# Shaping a nanobody against a PDC sensor domain

A tyrosine on a loop stands out in this binding site, whose other residues lie in helices and mix aromatic rings with aliphatic, polar and charged side chains. The site belongs to a PDC sensor domain-containing protein from Bacillaceae, and the binder is a 120-residue nanobody (VHH). Nothing here has been tested at the bench: structures and outcomes alike are computed.

Target sequence: PYQGAKYELKVNEAIEKTSNELQAMMKKDEHERTFSMDLRVIERMKEKLTSFVQSYPFDRLNASEHEVYLNEFLHVNENVEAVWSNRIDGTFIYSNPPAGLVNAKARPWFVEATKGNVYVSSVYTSALTKRPCLTISAPIVQDGSVVGVVGIDLSV

Starting nanobody: QVQLQESGGGLVQPGGSLRLSCTASESISDLFVMGWYRQISGKERELVARIFSYSGITDYSDSVKGRFTITRDNTKNTVYLQMNSLKRGDTAVYYCNAFQFTKTGSEDIWGQGTQVTVSS

The predicted pose of the binder on its target:
Amino acid sequence: PYQGAKYELKVNEAIEKTSNELQAMMKKDEHERTFSMDLRVIERMKEKLTSFVQSYPFDRLNASEHEVYLNEFLHVNENVEAVWSNRIDGTFIYSNPPAGLVNAKARPWFVEATKGNVYVSSVYTSALTKRPCLTISAPIVQDGSVVGVVGIDLSV
Amino acid sequence: QVQLQESGGGLVQPGGSLRLSCTASESISDLFVMGWYRQISGKERELVARIFSYSGITDYSDSVKGRFTITRDNTKNTVYLQMNSLKRGDTAVYYCNAFQFTKTGSEDIWGQGTQVTVSS
């Protein structure tokens, strides 16, 4: 029961933290009343990204192809404000906006994706846009092994 | 679900031209990318050309660059493949393909194919 309660509490705390952070950000920025957190939207974007990465051979695409596919994803999904991909060593293949970070090895979204998990962050201030965002990342898989990561930032 | 209908295939002599059409049952502006693949007898299906819905960027296989042109007409929900300077090696079944995001993920949509035969 302790492990079960800890597990459920961790999940509930992550959801509640994200919701509370969104409310605080909406109060701070009165002219951006358009954003509200909807857990269904986050889950749909998680599923879209997962399906996207699994539907195309990102493990075999070159950098120019990463650019085309990722930019198209960014445009088609209006709530996405950044899109990128990484090699397994943490270096960036492509990023829009361009990444200021040379290597992503220490980032939670990279670490979790390299374990084979689709990751969803709490709300935090984007280093790319300087606005509140939520990161989703997914593994690029080749023959059962993670060989890279695709990530997106959602506007919140 | 979106359905794709190809037309325009047929028999043509080397050096000739054909124009393939692919009409979608719903608006193509909502699709992510549309394109053409072909299956040459005894080989795997391969990309021929594609066009992305937002950017309009086109991509061609090396074997058809300069000879084939992909275009689209959103008002007719149709994508075209203009095939010029046809060679015997272009003989294949040509398939229209589209990719779309859905509520539960994504969907890869295929037409039934149209035969193109280049022969004297």

Numbering runs sequentially along each chain and follows no antibody scheme. Every replacement is in the binder, whose three binding loops are CDR1, CDR2 and CDR3. Each mutant is made from and compared with the parent, meaning the best design so far.

## Y54R

Q: Does Y54R, in CDR2, compromise predicted recognition of the target?

A: Yes, recognition is predicted to suffer badly, and the parent stays. Binder Y54 lies against target H75 and hydrogen-bonds to it, while its backbone bonds to target E72. The arginine mutant cannot be placed reliably on the target, so its contacts are unknown. A flexible, charged chain is probably a poor substitute for a flat ring against the histidine.

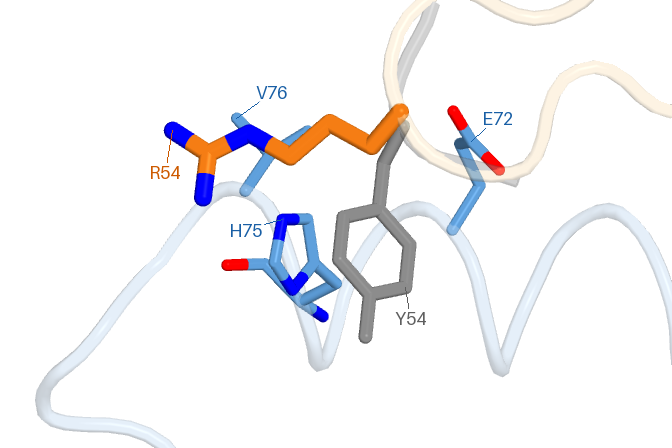
Y54R is laid onto the parent's pose near target E72, H75 and V76, with the old side chain gray, the new one orange and target residues blue. Only one of the repeated predictions is pictured each time, with dashes for its possible hydrogen bonds; the discussion ignores those that don't recur across predictions.

## S106F

Q: Would S106F, in CDR3, tighten or loosen the modelled grip on the target?

A: Neither, likely, so the serine stays. Binder S106 hydrogen-bonds to target S51. Phenylalanine bonds to that residue through its backbone and rests against target S51, F52 and Y56, but binder F99 loses its contact with target S55. The gain and the loss may offset each other.

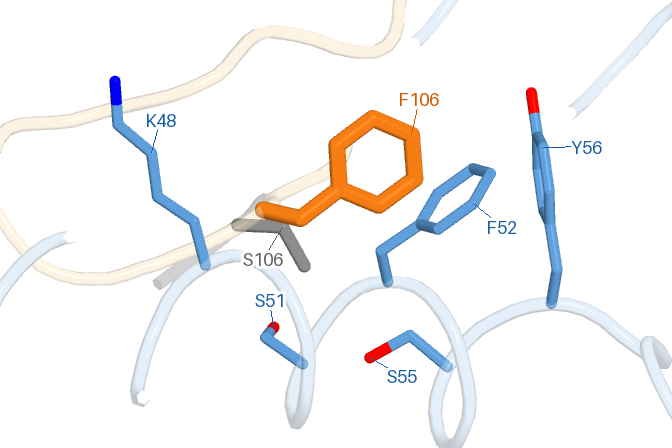
S106F is shown with target K48, S51, F52, S55 and Y56.

## F52M

Q: If F52M, in CDR2, were the only difference from the parent, would predicted binding remain the same?

A: No, it would be expected to decrease, and the mutant is set aside. Binder F52 sits against target V68, Y69 and E72, whereas no dependable arrangement emerges with methionine. Both side chains are hydrophobic, which suggests that the ring's breadth and rigidity also matter.

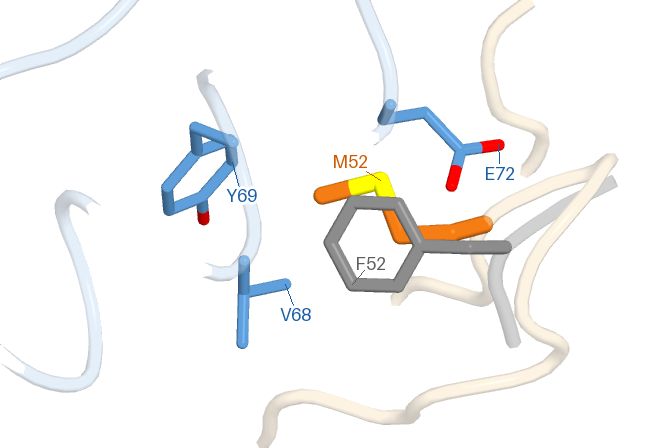
F52M appears beside target V68, Y69 and E72.

## S53P

Q: Should the S53P mutant, altered in CDR2, be expected to bind the target worse than the parent?

A: Yes, it is predicted to bind worse and is not kept. Binder S53 only grazes target E72, and the mutant's position is uncertain, so contacts explain little. Proline restricts the backbone and removes an amide hydrogen, which could disturb the neighbouring binder residues F52 and Y54.

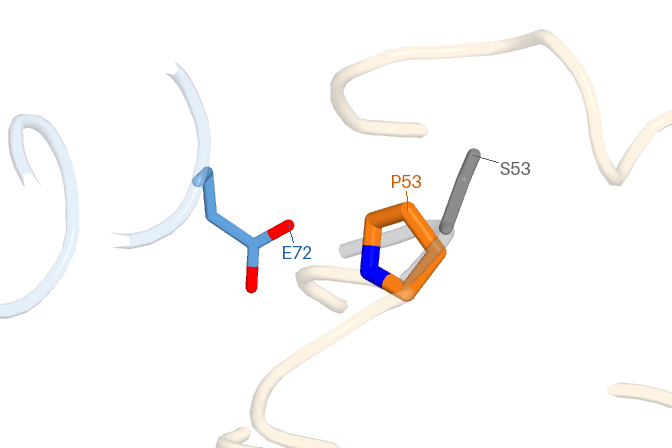
S53P is drawn with target E72.

## F52I

Q: Does the F52I mutant, altered in CDR2, retain less predicted affinity than the parent?

A: Yes, it is computed to retain far less, and phenylalanine remains. The parent's packing against target V68, Y69 and E72 gives way to a complex too uncertain to interpret. Isoleucine is shorter and branches near the backbone, so it may cover this helical surface even less well than methionine.

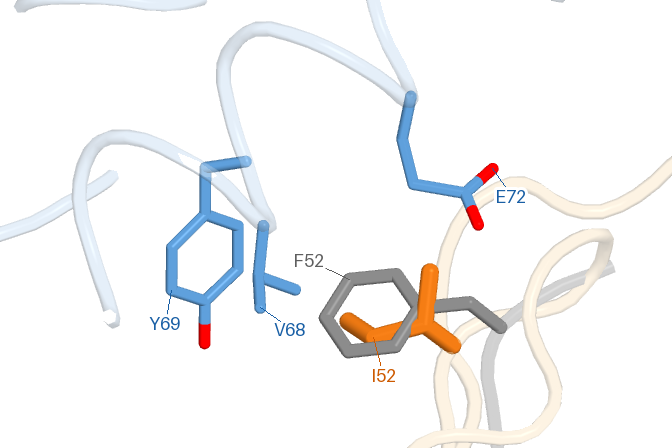
F52I is shown near target V68, Y69 and E72.

## F99L

Q: Might the F99L mutant, altered in CDR3, be expected to bind the target more poorly?

A: Yes, much poorer binding is expected, and the parent stands. Binder F99 leans on target S55 and on Y56, the loop tyrosine. The leucine mutant has no trustworthy placement. Leucine preserves hydrophobicity, but it plausibly lacks the reach and flat face that suit an aromatic partner.

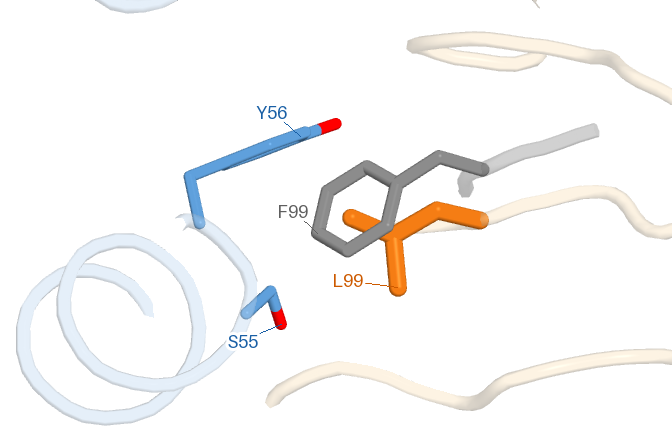
F99L appears with target S55 and Y56.

## F99V

Q: Does F99V, at the same CDR3 position, compromise predicted recognition?

A: Yes, modelled recognition is compromised, so valine is dropped. It is probably too short to reproduce the ring's contacts with target S55 and Y56, although the mutant's own contacts cannot be established. The setback is milder than with the larger leucine, so size alone does not account for both results.

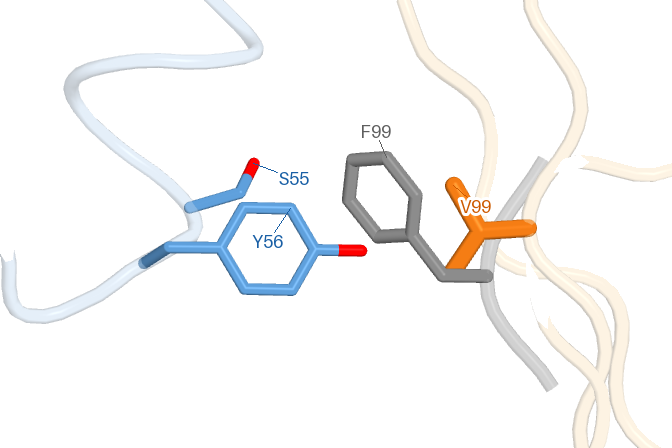
F99V is drawn beside target S55 and Y56.

## G105M

Q: Would G105M, in CDR3, tighten or loosen the grip on the target?

A: Loosen it, according to the prediction, and glycine stays. Binder G105 makes only glancing contact with target E47, K48 and S51, and the methionine mutant settles into no convincing position. The loop may need glycine's backbone freedom, or there may be no room for a long side chain.

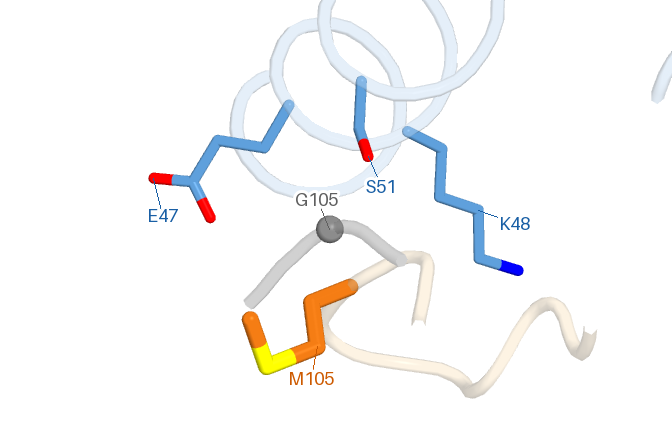
G105M is shown with target E47, K48 and S51.

## V33D

Q: If V33D, in CDR1, were the only difference from the parent, would predicted binding remain the same?

A: No, it would be expected to increase greatly, and this mutant becomes the parent. Binder V33 hardly reaches target Y56, whereas aspartate forms a hydrogen bond with it. A carboxylate is a good acceptor for a tyrosine hydroxyl, and that pairing seems to outweigh the accompanying loss of the bond between binder S106 and target S51.

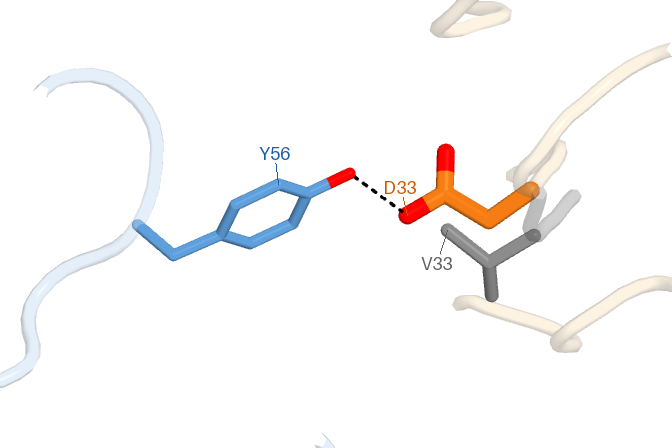
V33D appears next to target Y56.

## S53I

Q: Should the S53I mutant, altered in CDR2, be expected to bind worse than the parent?

A: No, it is predicted to bind better, and S53I is carried forward with V33D. In this parent, the backbone of binder S53 hydrogen-bonds to target E72, while isoleucine merely brushes that residue. The contacts therefore do not explain the gain. Isoleucine might favor a useful loop shape that proline cannot adopt.

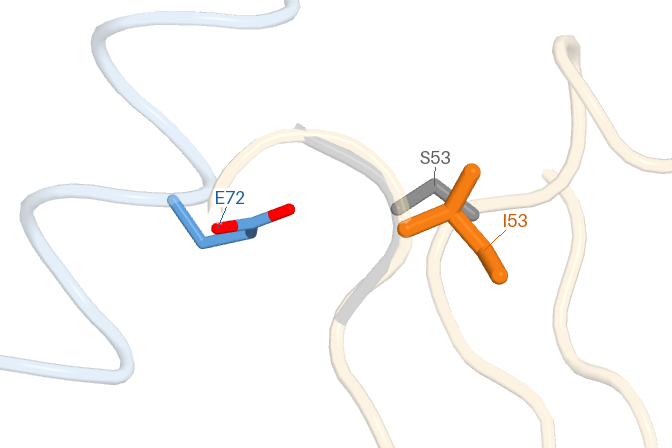
S53I is shown beside target E72.

## F32Y

Q: Does the F32Y mutant, altered in CDR1, retain less predicted affinity than the parent?

A: No, its computed affinity is about the same, and the parent is unchanged. Binder F32 nestles among target F52, Y56, E72, F73 and V76. Tyrosine keeps these partners except V76, which binder F101 picks up, and adds a hydrogen bond to the backbone of target Y69. That bond may only repay the cost of taking the hydroxyl out of water.

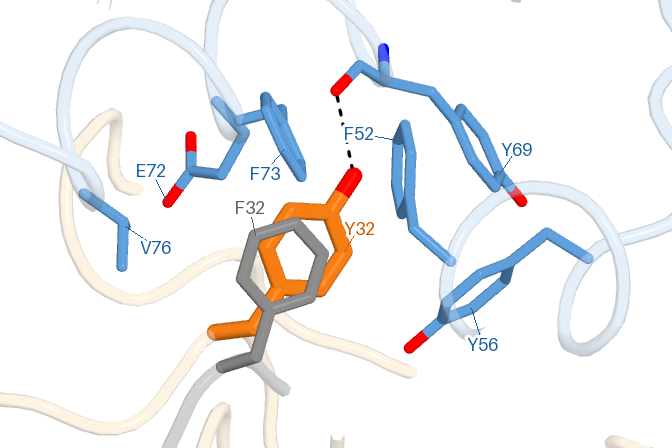
F32Y is drawn among target F52, Y56, Y69, E72, F73 and V76.

## F101E

Q: Might the F101E mutant, altered in CDR3, be expected to bind more poorly?

A: Yes, far poorer binding is expected, and the replacement is discarded. Binder F101 fits against target K48, F52 and F73, but with glutamate the complex cannot be modelled with confidence. Although an acid could in principle pair with the lysine, exchanging a ring for a charge beside two phenylalanines is probably too costly.

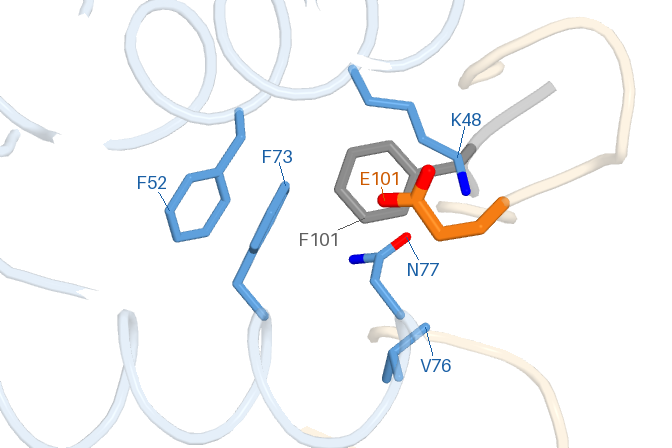
F101E appears with target K48, F52, F73, V76 and N77.

## F101Y

Q: Does F101Y, at the same CDR3 position, compromise predicted recognition?

A: Yes, modelled recognition is severely compromised, so phenylalanine stays. Tyrosine still meets target K48 and F73 but loses target F52. New hydrogen bonds from the backbones of binder T102 and K103 to target R44 do not rescue it. The hydroxyl may shift the ring out of a hydrophobic seat, a reading that also fits the failure of polar glutamate.

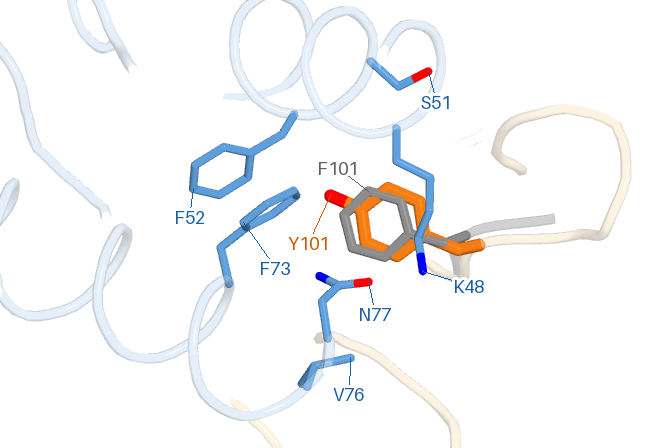
F101Y is shown with target K48, S51, F52, F73, V76 and N77.

## D59L

Q: Would D59L, in CDR2, tighten or loosen the grip on the target?

A: Tighten it, the prediction says, and D59L joins V33D and S53I in the parent. Binder D59 hydrogen-bonds to target Y69 but lies close to target E65, another negative charge. Leucine gives up the bond and lies against the tyrosine. Relief of repulsion and new hydrophobic contact could both contribute, and this mutant does not separate them.

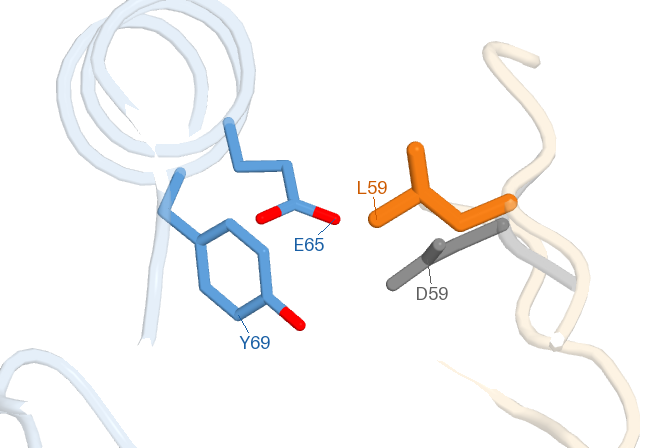
D59L is drawn with target E65 and Y69.

## Y54T

Q: If Y54T, in CDR2, were the only difference from the parent, would predicted binding remain the same?

A: No, it would be expected to fall, and tyrosine is retained. In this parent, binder Y54 covers target H75 and V76 and bonds through its backbone to target E72. Threonine preserves the backbone bond but loses the packing. Together with Y54R, this suggests that the ring itself is valuable.

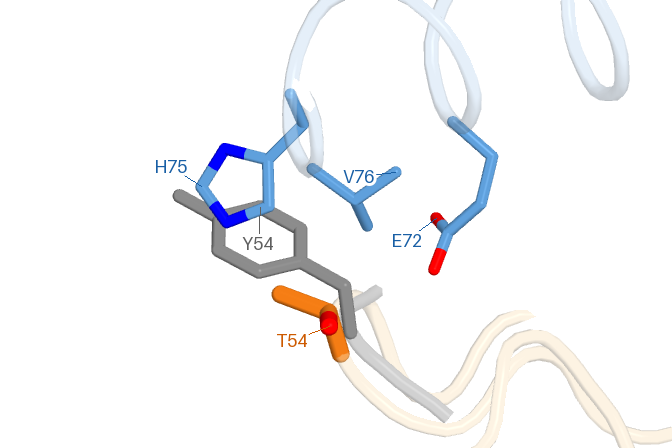
Y54T appears near target E72, H75 and V76.

## I57V

Q: Should the I57V mutant, altered in CDR2, be expected to bind worse than the parent?

A: No, predicted binding is about the same, and the parent keeps its isoleucine. Both side chains rest on target V68. Valine has the same branching with one carbon fewer, and that carbon apparently adds little here.

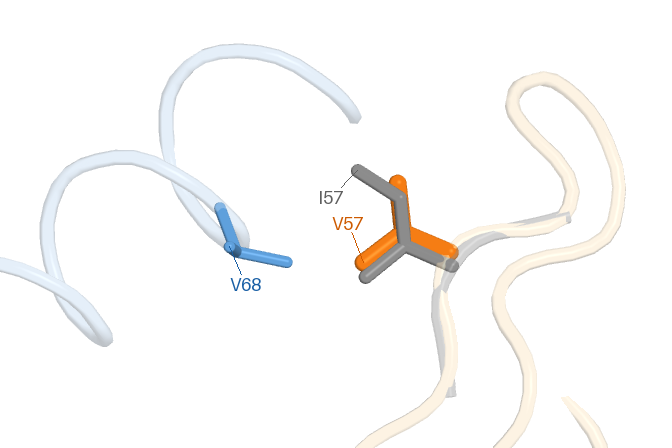
I57V is shown next to target V68.

## The resulting design

The best design overall carries V33D, S53I and D59L. It is predicted to bind far better than the starting nanobody, and its interface is modelled with confidence. The hydrogen bond between binder S106 and target S51 is present again.

Final nanobody: QVQLQESGGGLVQPGGSLRLSCTASESISDLFDMGWYRQISGKERELVARIFIYSGITLYSDSVKGRFTITRDNTKNTVYLQMNSLKRGDTAVYYCNAFQFTKTGSEDIWGQGTQVTVSS

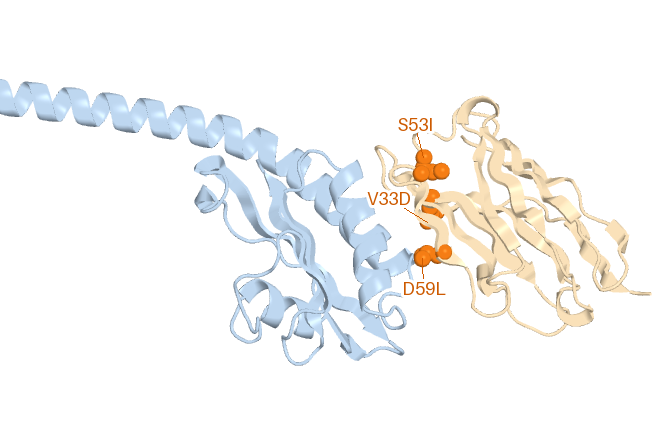
The whole final complex shows the target in pale blue and the binder in pale orange, with the side chains from V33D, S53I and D59L as orange spheres.

## What this target wants from a binder

The predictions favor an interface carried by aromatic rings. Binder F52 covers target V68, Y69 and E72; binder Y54 meets target H75 and V76; binder F99 meets target S55 and Y56; and binder F101 lies against target K48, F52 and F73. Binder position 32 accepts either phenylalanine or tyrosine.

Around these rings, the predictions favor aspartate at binder position 33 as a hydrogen-bond partner for target Y56, uncharged leucine at 59 near target E65 and Y69, and, for less clear reasons, isoleucine at 53. Binder R50 and S55 supply hydrogen bonds to target Y69 and E72, respectively, though no mutant tests them. Isoleucine or valine serves at binder position 57, and serine or phenylalanine at 106.

The predictions argue against removing the binder's rings at 52, 54 or 99, adding polarity at 101, placing proline at 53 or methionine at 105, and leaving a negative charge close to target E65.